# Refining a minibinder against an archaeal lipoate–protein ligase

A phenylalanine projecting from a β-strand was the landmark of this site on lipoate–protein ligase from a Candidatus Woesearchaeota archaeon. Around it lay a histidine, valines, and several lysines and glutamates. A 91-residue minibinder was modelled against this surface. All structures and all verdicts on binding came from computation, not measurement.

Target sequence: MNCIIHKVPNGKLLKVFLDVKEGRIDTIKITGDFFVHPEEAIEELEKHLCGVGIADIEQVVHAFFEQRDVEMVGLTEESLIQVLKDGSRT

Starting binder: GLKRYRLGAVEFDVSDLDDIKSVIGEVTLEYNGETIPATAKYDKKKNTVTVYLPESIDPQTVELISVSVRMKSGKIFRNSNFIADAEFVEQ

This is the structural model for those sequences.
Amino acid sequence: MNCIIHKVPNGKLLKVFLDVKEGRIDTIKITGDFFVHPEEAIEELEKHLCGVGIADIEQVVHAFFEQRDVEMVGLTEESLIQVLKDGSRT
Amino acid sequence: GLKRYRLGAVEFDVSDLDDIKSVIGEVTLEYNGETIPATAKYDKKKNTVTVYLPESIDPQTVELISVSVRMKSGKIFRNSNFIADAEFVEQ
Repeated sequence: MNCIIHKVPNGKLLKVFLDVKEGRIDTIKITGDFFVHPEEAIEELEKHLCGVGIADIEQVVHAFFEQRDVEMVGLTEESLIQVLKDGSRT
Repeated sequence: GLKRYRLGAVEFDVSDLDDIKSVIGEVTLEYNGETIPATAKYDKKKNTVTVYLPESIDPQTVELISVSVRMKSGKIFRNSNFIADAEFVEQ
């Protein structure tokens, strides 16, 4: 399992634990110095990302947030996508 | 500030949240994903919330330690960290 530690533009820390098998996300956990509303949103995103091909990460994340009223403090959608793309490259 | 053994409490920075009404702490058990209440103390001067591991819980059984923050607006914001990666309080 790869742990990618990334400092987002606000100086906040993003830690993504990511394992990729056969070009697809096998397991993922997204943690860090951020708060999210509603409180279940990150777990839902993690579930939506399981099984997703590396090339599809960005569009899956965009669609997830477009379909939901999610607020994040200390993290942006752009920063999250960039960390996931960087961590999925092998 | 509070002093505990390193595995006894985790401090969350809440300086970016406005108008906090109340806080709730939880721990998540590794083996089944069950959440269990944990004591949380909000320090307005430091802009932190400290979440304490329950004394009845073996720290090795805990996956996540979390804080949920209720804003005066009614919205609830949540932050969770792996217990292994948490910054523990020592003073």

In the starting model, binder V14, L17, V67, V69, F77 and N79 surrounded that phenylalanine, target F35. Each round mutated the binder and compared the result with the parent sequence, meaning the best design up to that point.

## Round 1: F77->A

Binder F77, on the strand running alongside the target, lay against target F35, V36, H37, E71 and V73. The calculation disfavored F77->A. Alanine reached only F35, suggesting that a methyl group left too much of this patch uncovered.

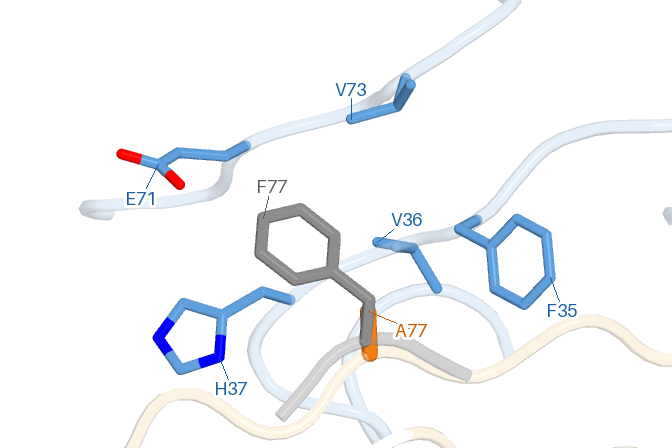
F77->A beside target F35, V36, H37, E71 and V73, with the old side chain gray, the new one orange and target residues blue. Dashes in these pictures mark polar contacts in a single prediction; some don't hold up in repeat predictions, and the text doesn't count them.

## Round 2: K75->M, R78->G

Binder K75 touched target H37 and formed a salt bridge with E71, while binder R78 shared a backbone hydrogen bond with target V36 and touched E39. The pair was strongly disfavored, and no reliable complex emerged. Losing the lysine's charge or loosening the strand with glycine could each have contributed.

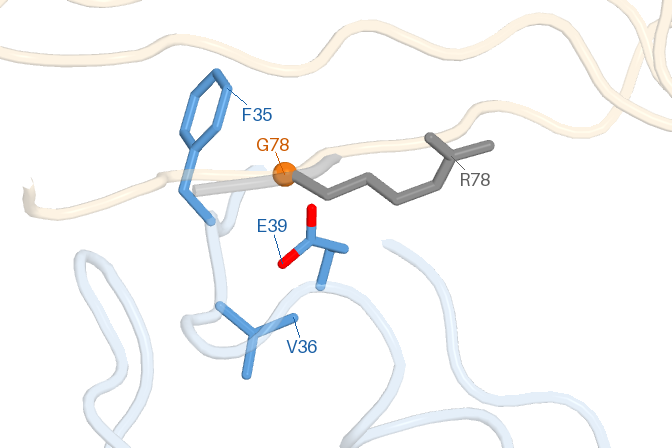
R78->G laid onto the earlier pose, near target F35, V36 and E39.

## Round 3: D13->I, F77->I, S80->H

Binder D13 formed a salt bridge with target K12, F77 covered the patch around target F35, and S80 grazed target T31 and G32. The calculation strongly disfavored this combination. The binder could not be placed with confidence, and blame could not be assigned to any one mutation.

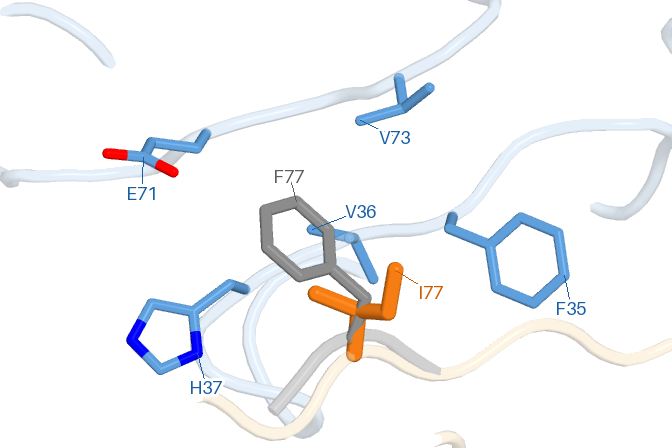
F77->I with target F35, V36, H37, E71 and V73.

## Round 4: S80->R

Binder S80, further along the same strand, only brushed target T31 and G32. Arginine was favored by the calculation, and this variant became the parent sequence.

R80 formed salt bridges with target E43 and E46 and a hydrogen bond to the backbone of I30, while its own backbone paired with G32. Binder R78 also gained a salt bridge with target E43. A long, positive side chain apparently reached an acidic helix that serine could not.

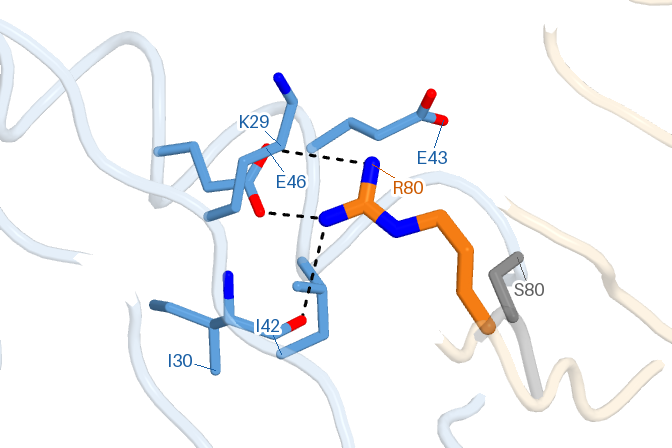
S80->R with target K29, I30, I42, E43 and E46.

## Round 5: R80->P

Binder R80 linked the target's helical glutamates to its backbone at I30 and G32. Proline was disfavored. It only skimmed target T31 and G32, as expected of a residue with neither a charge nor a backbone NH to donate.

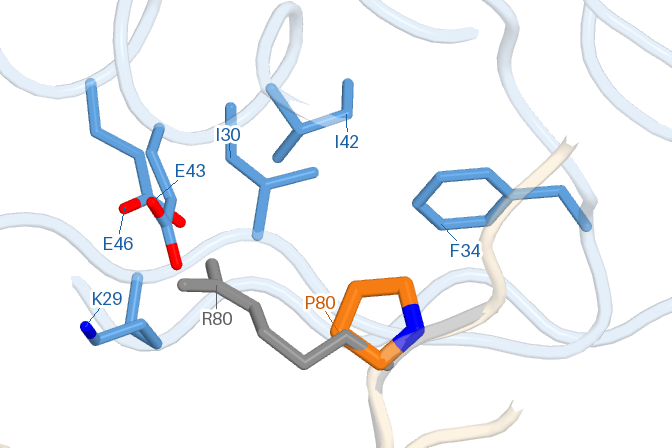
R80->P with target K29, I30, F34, I42, E43 and E46.

## Round 6: R80->H

Histidine next replaced the arginine that bridged target E43 and E46. The calculation disfavored it. H80 made only glancing contact with target T31 and G32, probably because histidine is shorter and mostly uncharged at neutral pH.

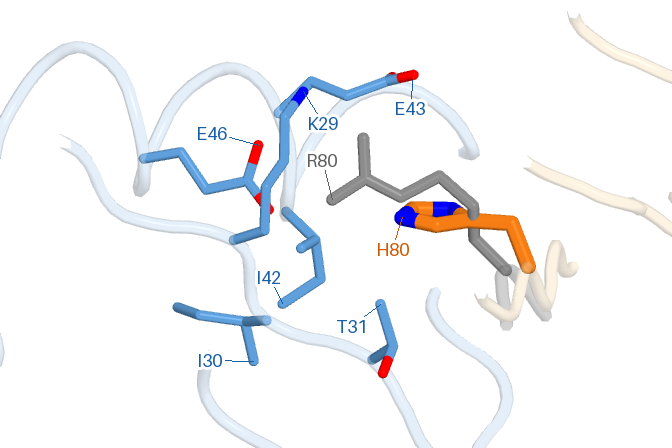
R80->H with target K29, I30, T31, I42, E43 and E46.

## Round 7: F77->N

This mutation exchanged the ring covering target F35, V36, H37, E71 and V73 for a small amide. It was strongly disfavored. N77 touched only F35, and binder K75 lost its packing against target E71. A short, polar group seemed poorly suited to this largely hydrophobic patch.

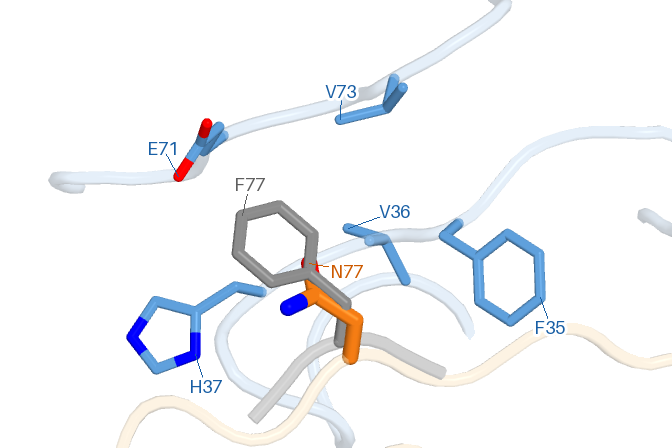
F77->N with target F35, V36, H37, E71 and V73.

## Round 8: E63->Q

Binder E63, on a neighboring strand, formed a salt bridge with target K29. The calculation was indifferent to E63->Q, so the parent sequence stayed. Glutamine made no lasting target contact, while binder D13 regained a salt bridge with target K12. The K29 bridge appeared dispensable.

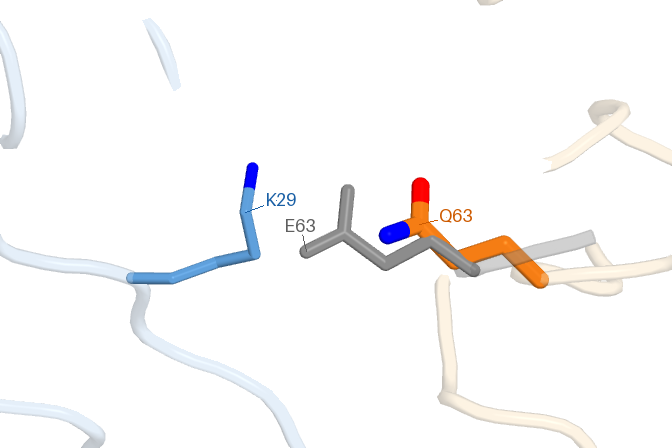
E63->Q beside target K29.

## Round 9: R80->N

Asparagine took the place of binder R80, the partner of target I30, G32, E43 and E46. This change was disfavored. N80 hardly met the target, binder R78 lost its bridge to target E43, and binder N81 lost its hold on target G32. Polarity without length or charge was apparently insufficient.

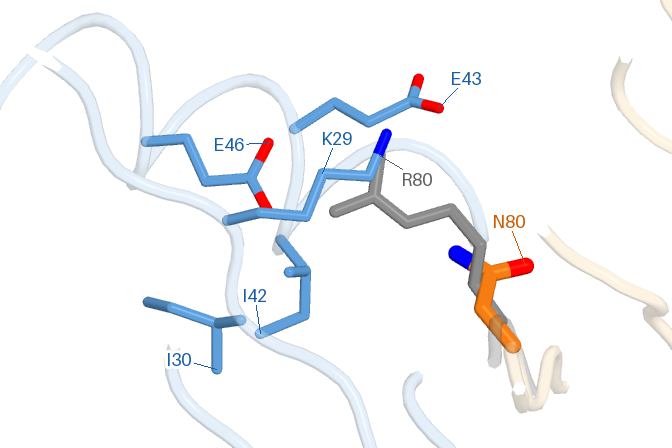
R80->N with target K29, I30, I42, E43 and E46.

## Round 10: K75->P

Binder K75 rested on target H37 and paired with E71. The calculation strongly disfavored proline and found no dependable binding arrangement. Proline removed the charge and may also have distorted the strand, so the salt bridge's own value remained uncertain.

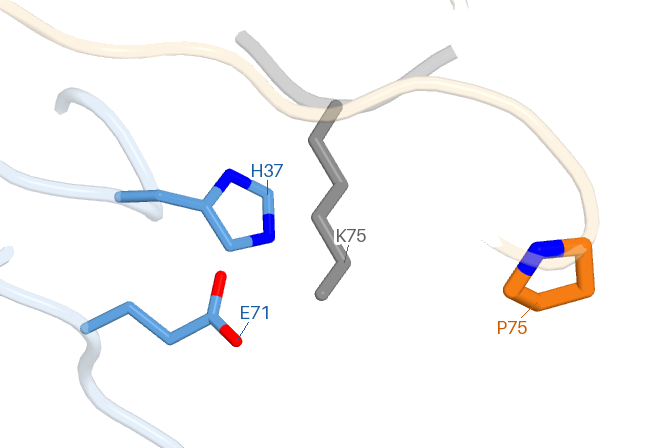
K75->P laid onto the earlier pose, near target H37 and E71.

## Round 11: D85->Y

Binder D85, in a loop, touched target K15 and formed a salt bridge with it. Tyrosine was neither favored nor disfavored and was not kept. Y85 made no steady contact, but binder N81 traded target G32 for a hydrogen bond to K15, perhaps compensating.

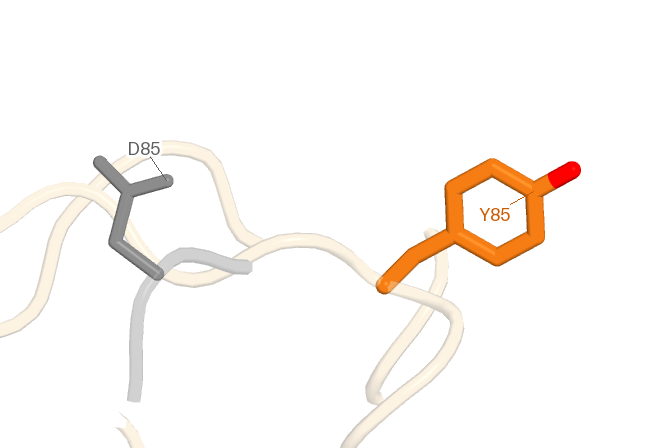
D85->Y, with the old binder laid onto the new pose and no target residue close enough to draw.

## Round 12: I57->V, F77->Y, R78->L

Binder I57 sat in a loop without steady target contact, and F77 covered the F35 patch. Binder R78 paired with the backbone of target V36, touched E39 and bridged to E43. Together, the mutations were disfavored.

V57 stayed clear of the target, and Y77 kept most of the ring's packing while hydrogen-bonding to target E71. L78 retained V36 and E39 but lost the salt bridge. That loss may have mattered, though it was not tested alone.

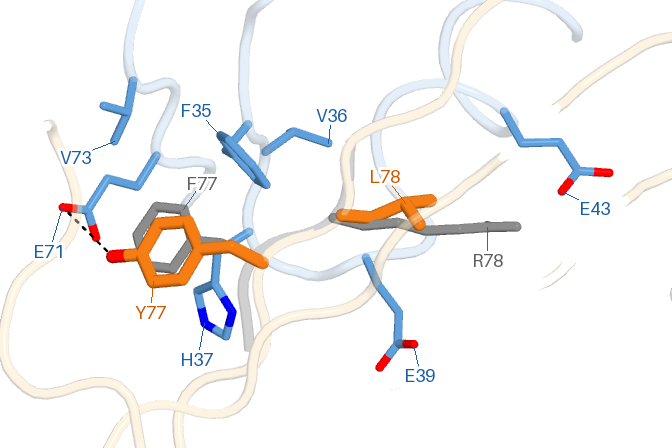
F77->Y and R78->L with target F35, V36, H37, E39, E43, E71 and V73.

## Round 13: S66->D, R78->L

Binder S66 had no regular target partner, whereas R78 engaged target V36, E39 and E43. The calculation disfavored the pair. D66 found no partner, and L78 again gave up E43. Binder R80 also lost its bridge to target E46, and binder N79 its bond to G32. Either mutation might have unsettled this polar network.

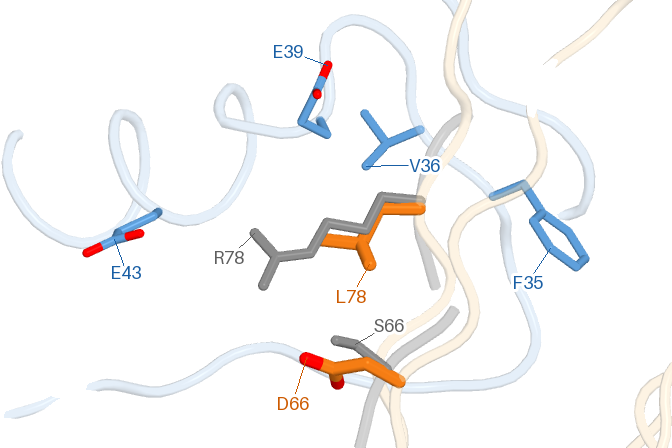
R78->L and S66->D with target F35, V36, E39 and E43.

## Round 14: F77->L, R80->F

Binder F77 covered the F35 patch, and R80 reached the target's acidic helix. Replacing both was strongly disfavored. L77 kept target F35, V36 and H37 but missed E71 and V73, while F80 kept only the backbone bond to G32. Binder R78 lost its salt bridge and N79 its bonds to the target backbone, suggesting a general loosening along the strand.

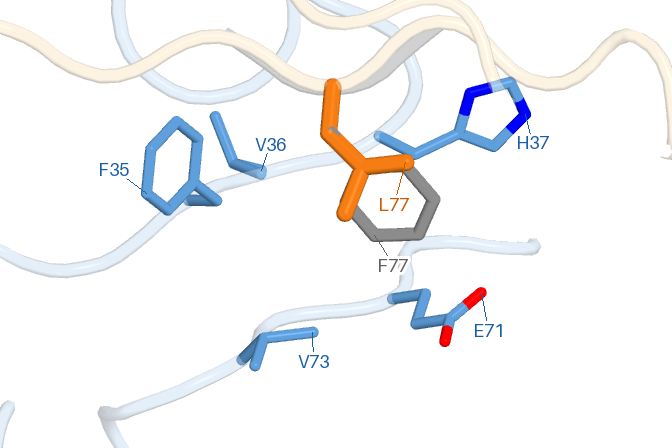
F77->L with target F35, V36, H37, E71 and V73.

## Round 15: G33->D, A84->E

Neither binder G33, in a strand, nor A84, in a loop, steadily touched the target. The calculation showed no real preference, and the parent sequence was retained. The new aspartate grazed target K29 and the glutamate grazed F17, probably too lightly to matter.

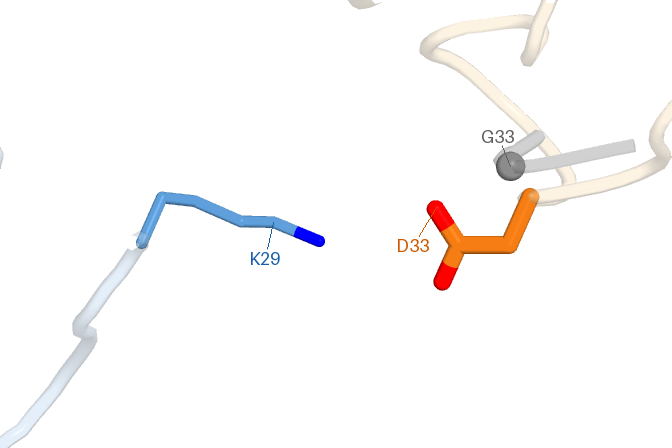
G33->D beside target K29.

## Round 16: F77->Q, R78->F, R80->M

These mutations replaced the binder's ring on the F35 patch and both arginines facing the target's acidic helix. The variant was strongly disfavored. No trustworthy pose was obtained, plausibly because aromatic packing and charge pairing were removed together.

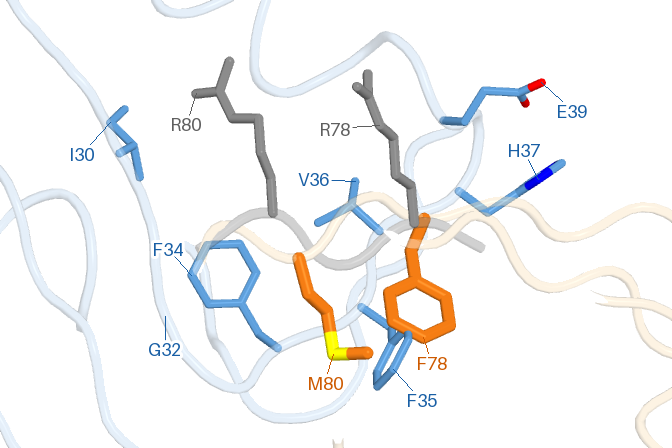
R80->M and R78->F laid onto the earlier pose, near target I30, G32, F34, F35, V36, H37 and E39.

## Round 17: I76->T, F77->Y, F82->A

Binder I76 made a backbone hydrogen bond to target H37 and touched E39. F77 occupied the F35 patch, and loop residue F82 lay against target F17, K29 and T31. The calculation favored this set, which became the parent sequence.

T76 preserved the isoleucine's contacts. Y77 covered the whole patch and added a hydrogen bond to target E71, while A82 still touched F17 and made a backbone hydrogen bond to K15. The new bonds may have helped, but no mutation could be credited individually, and tyrosine had also appeared in the disfavored round 12.

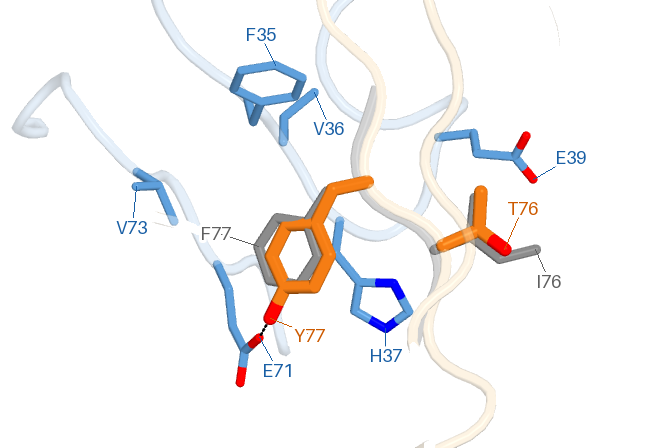
F77->Y and I76->T with target F35, V36, H37, E39, E71 and V73.

## Round 18: T76->V, R80->F

Binder T76 contacted target H37 and E39. R80 now touched target E43, bridged to E46 and paired with the G32 backbone, while lying near the similarly charged K29. The two mutations were disfavored.

V76 kept the threonine's contacts. F80 retained the backbone bond and settled against target T31, I42 and E43, but this packing probably did not make up for the lost salt bridge.

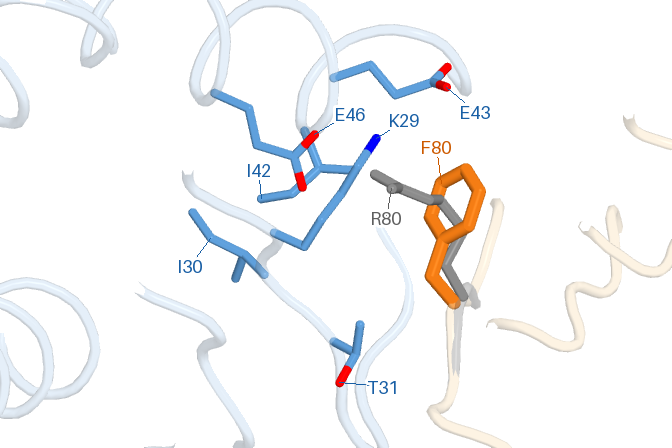
R80->F with target K29, I30, T31, I42, E43 and E46.

## Round 19: P59->L, R78->L

Binder P59 lay in a loop with no steady target contact, and R78 engaged target V36, E39 and E43. This pair was favored by the calculation and became the parent sequence.

L59 made no lasting contact. L78 kept V36 and E39 without the E43 bridge, and binder D13 regained its bridge to target K12. These contacts did not clearly explain the gain. Since R78->L had been part of disfavored variants in rounds 12 and 13, its effect may have depended on the accompanying mutations.

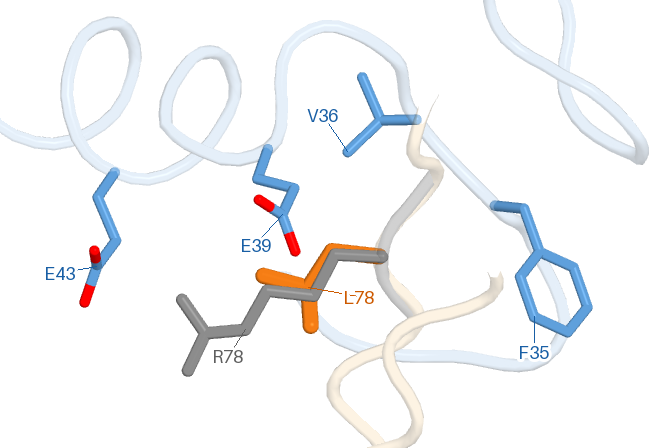
R78->L with target F35, V36, E39 and E43.

## The final design

The round 19 variant was the best overall, carrying P59->L, I76->T, F77->Y, R78->L, S80->R and F82->A. Its interface was predicted with confidence, and the calculation strongly favored it over the starting binder.

Final binder: GLKRYRLGAVEFDVSDLDDIKSVIGEVTLEYNGETIPATAKYDKKKNTVTVYLPESIDLQTVELISVSVRMKSGKTYLNRNAIADAEFVEQ

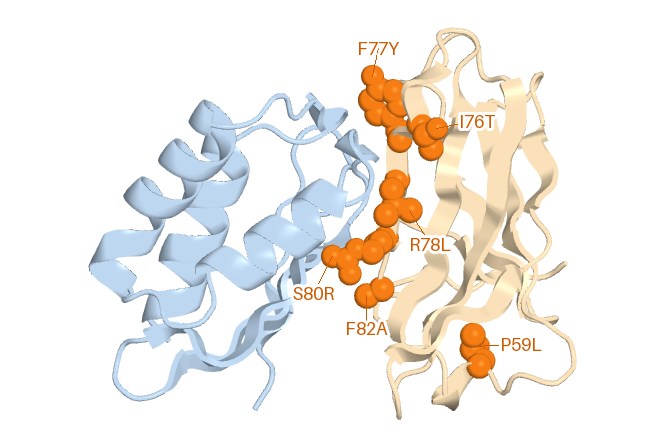
The final complex, with the target pale blue, the binder pale orange and side chains that differ from the start as orange spheres.

## What the predictions favored

The modelled interface centered on binder residues 75 to 82, with backbone hydrogen bonds to target G32, V36 and H37. Binder V14, L17 and V69 added hydrophobic cover for target F35, though they were never varied.

The predictions favored an aromatic ring at position 77, spanning target F35 to V73, with tyrosine also able to hydrogen-bond to E71. At position 80 they favored arginine, long and positive enough to reach target E43 and E46. Lysine was best retained at 75, although only methionine alongside another mutation and proline were tried there.

Position 78 kept its backbone pairing with either arginine or leucine, and the best design had small residues at 76 and 82. The peripheral salt bridges from 63 and 85 appeared optional. The changes to avoid were small or non-aromatic side chains at 77, neutral ones at 80, and proline or glycine in the strand that met the target.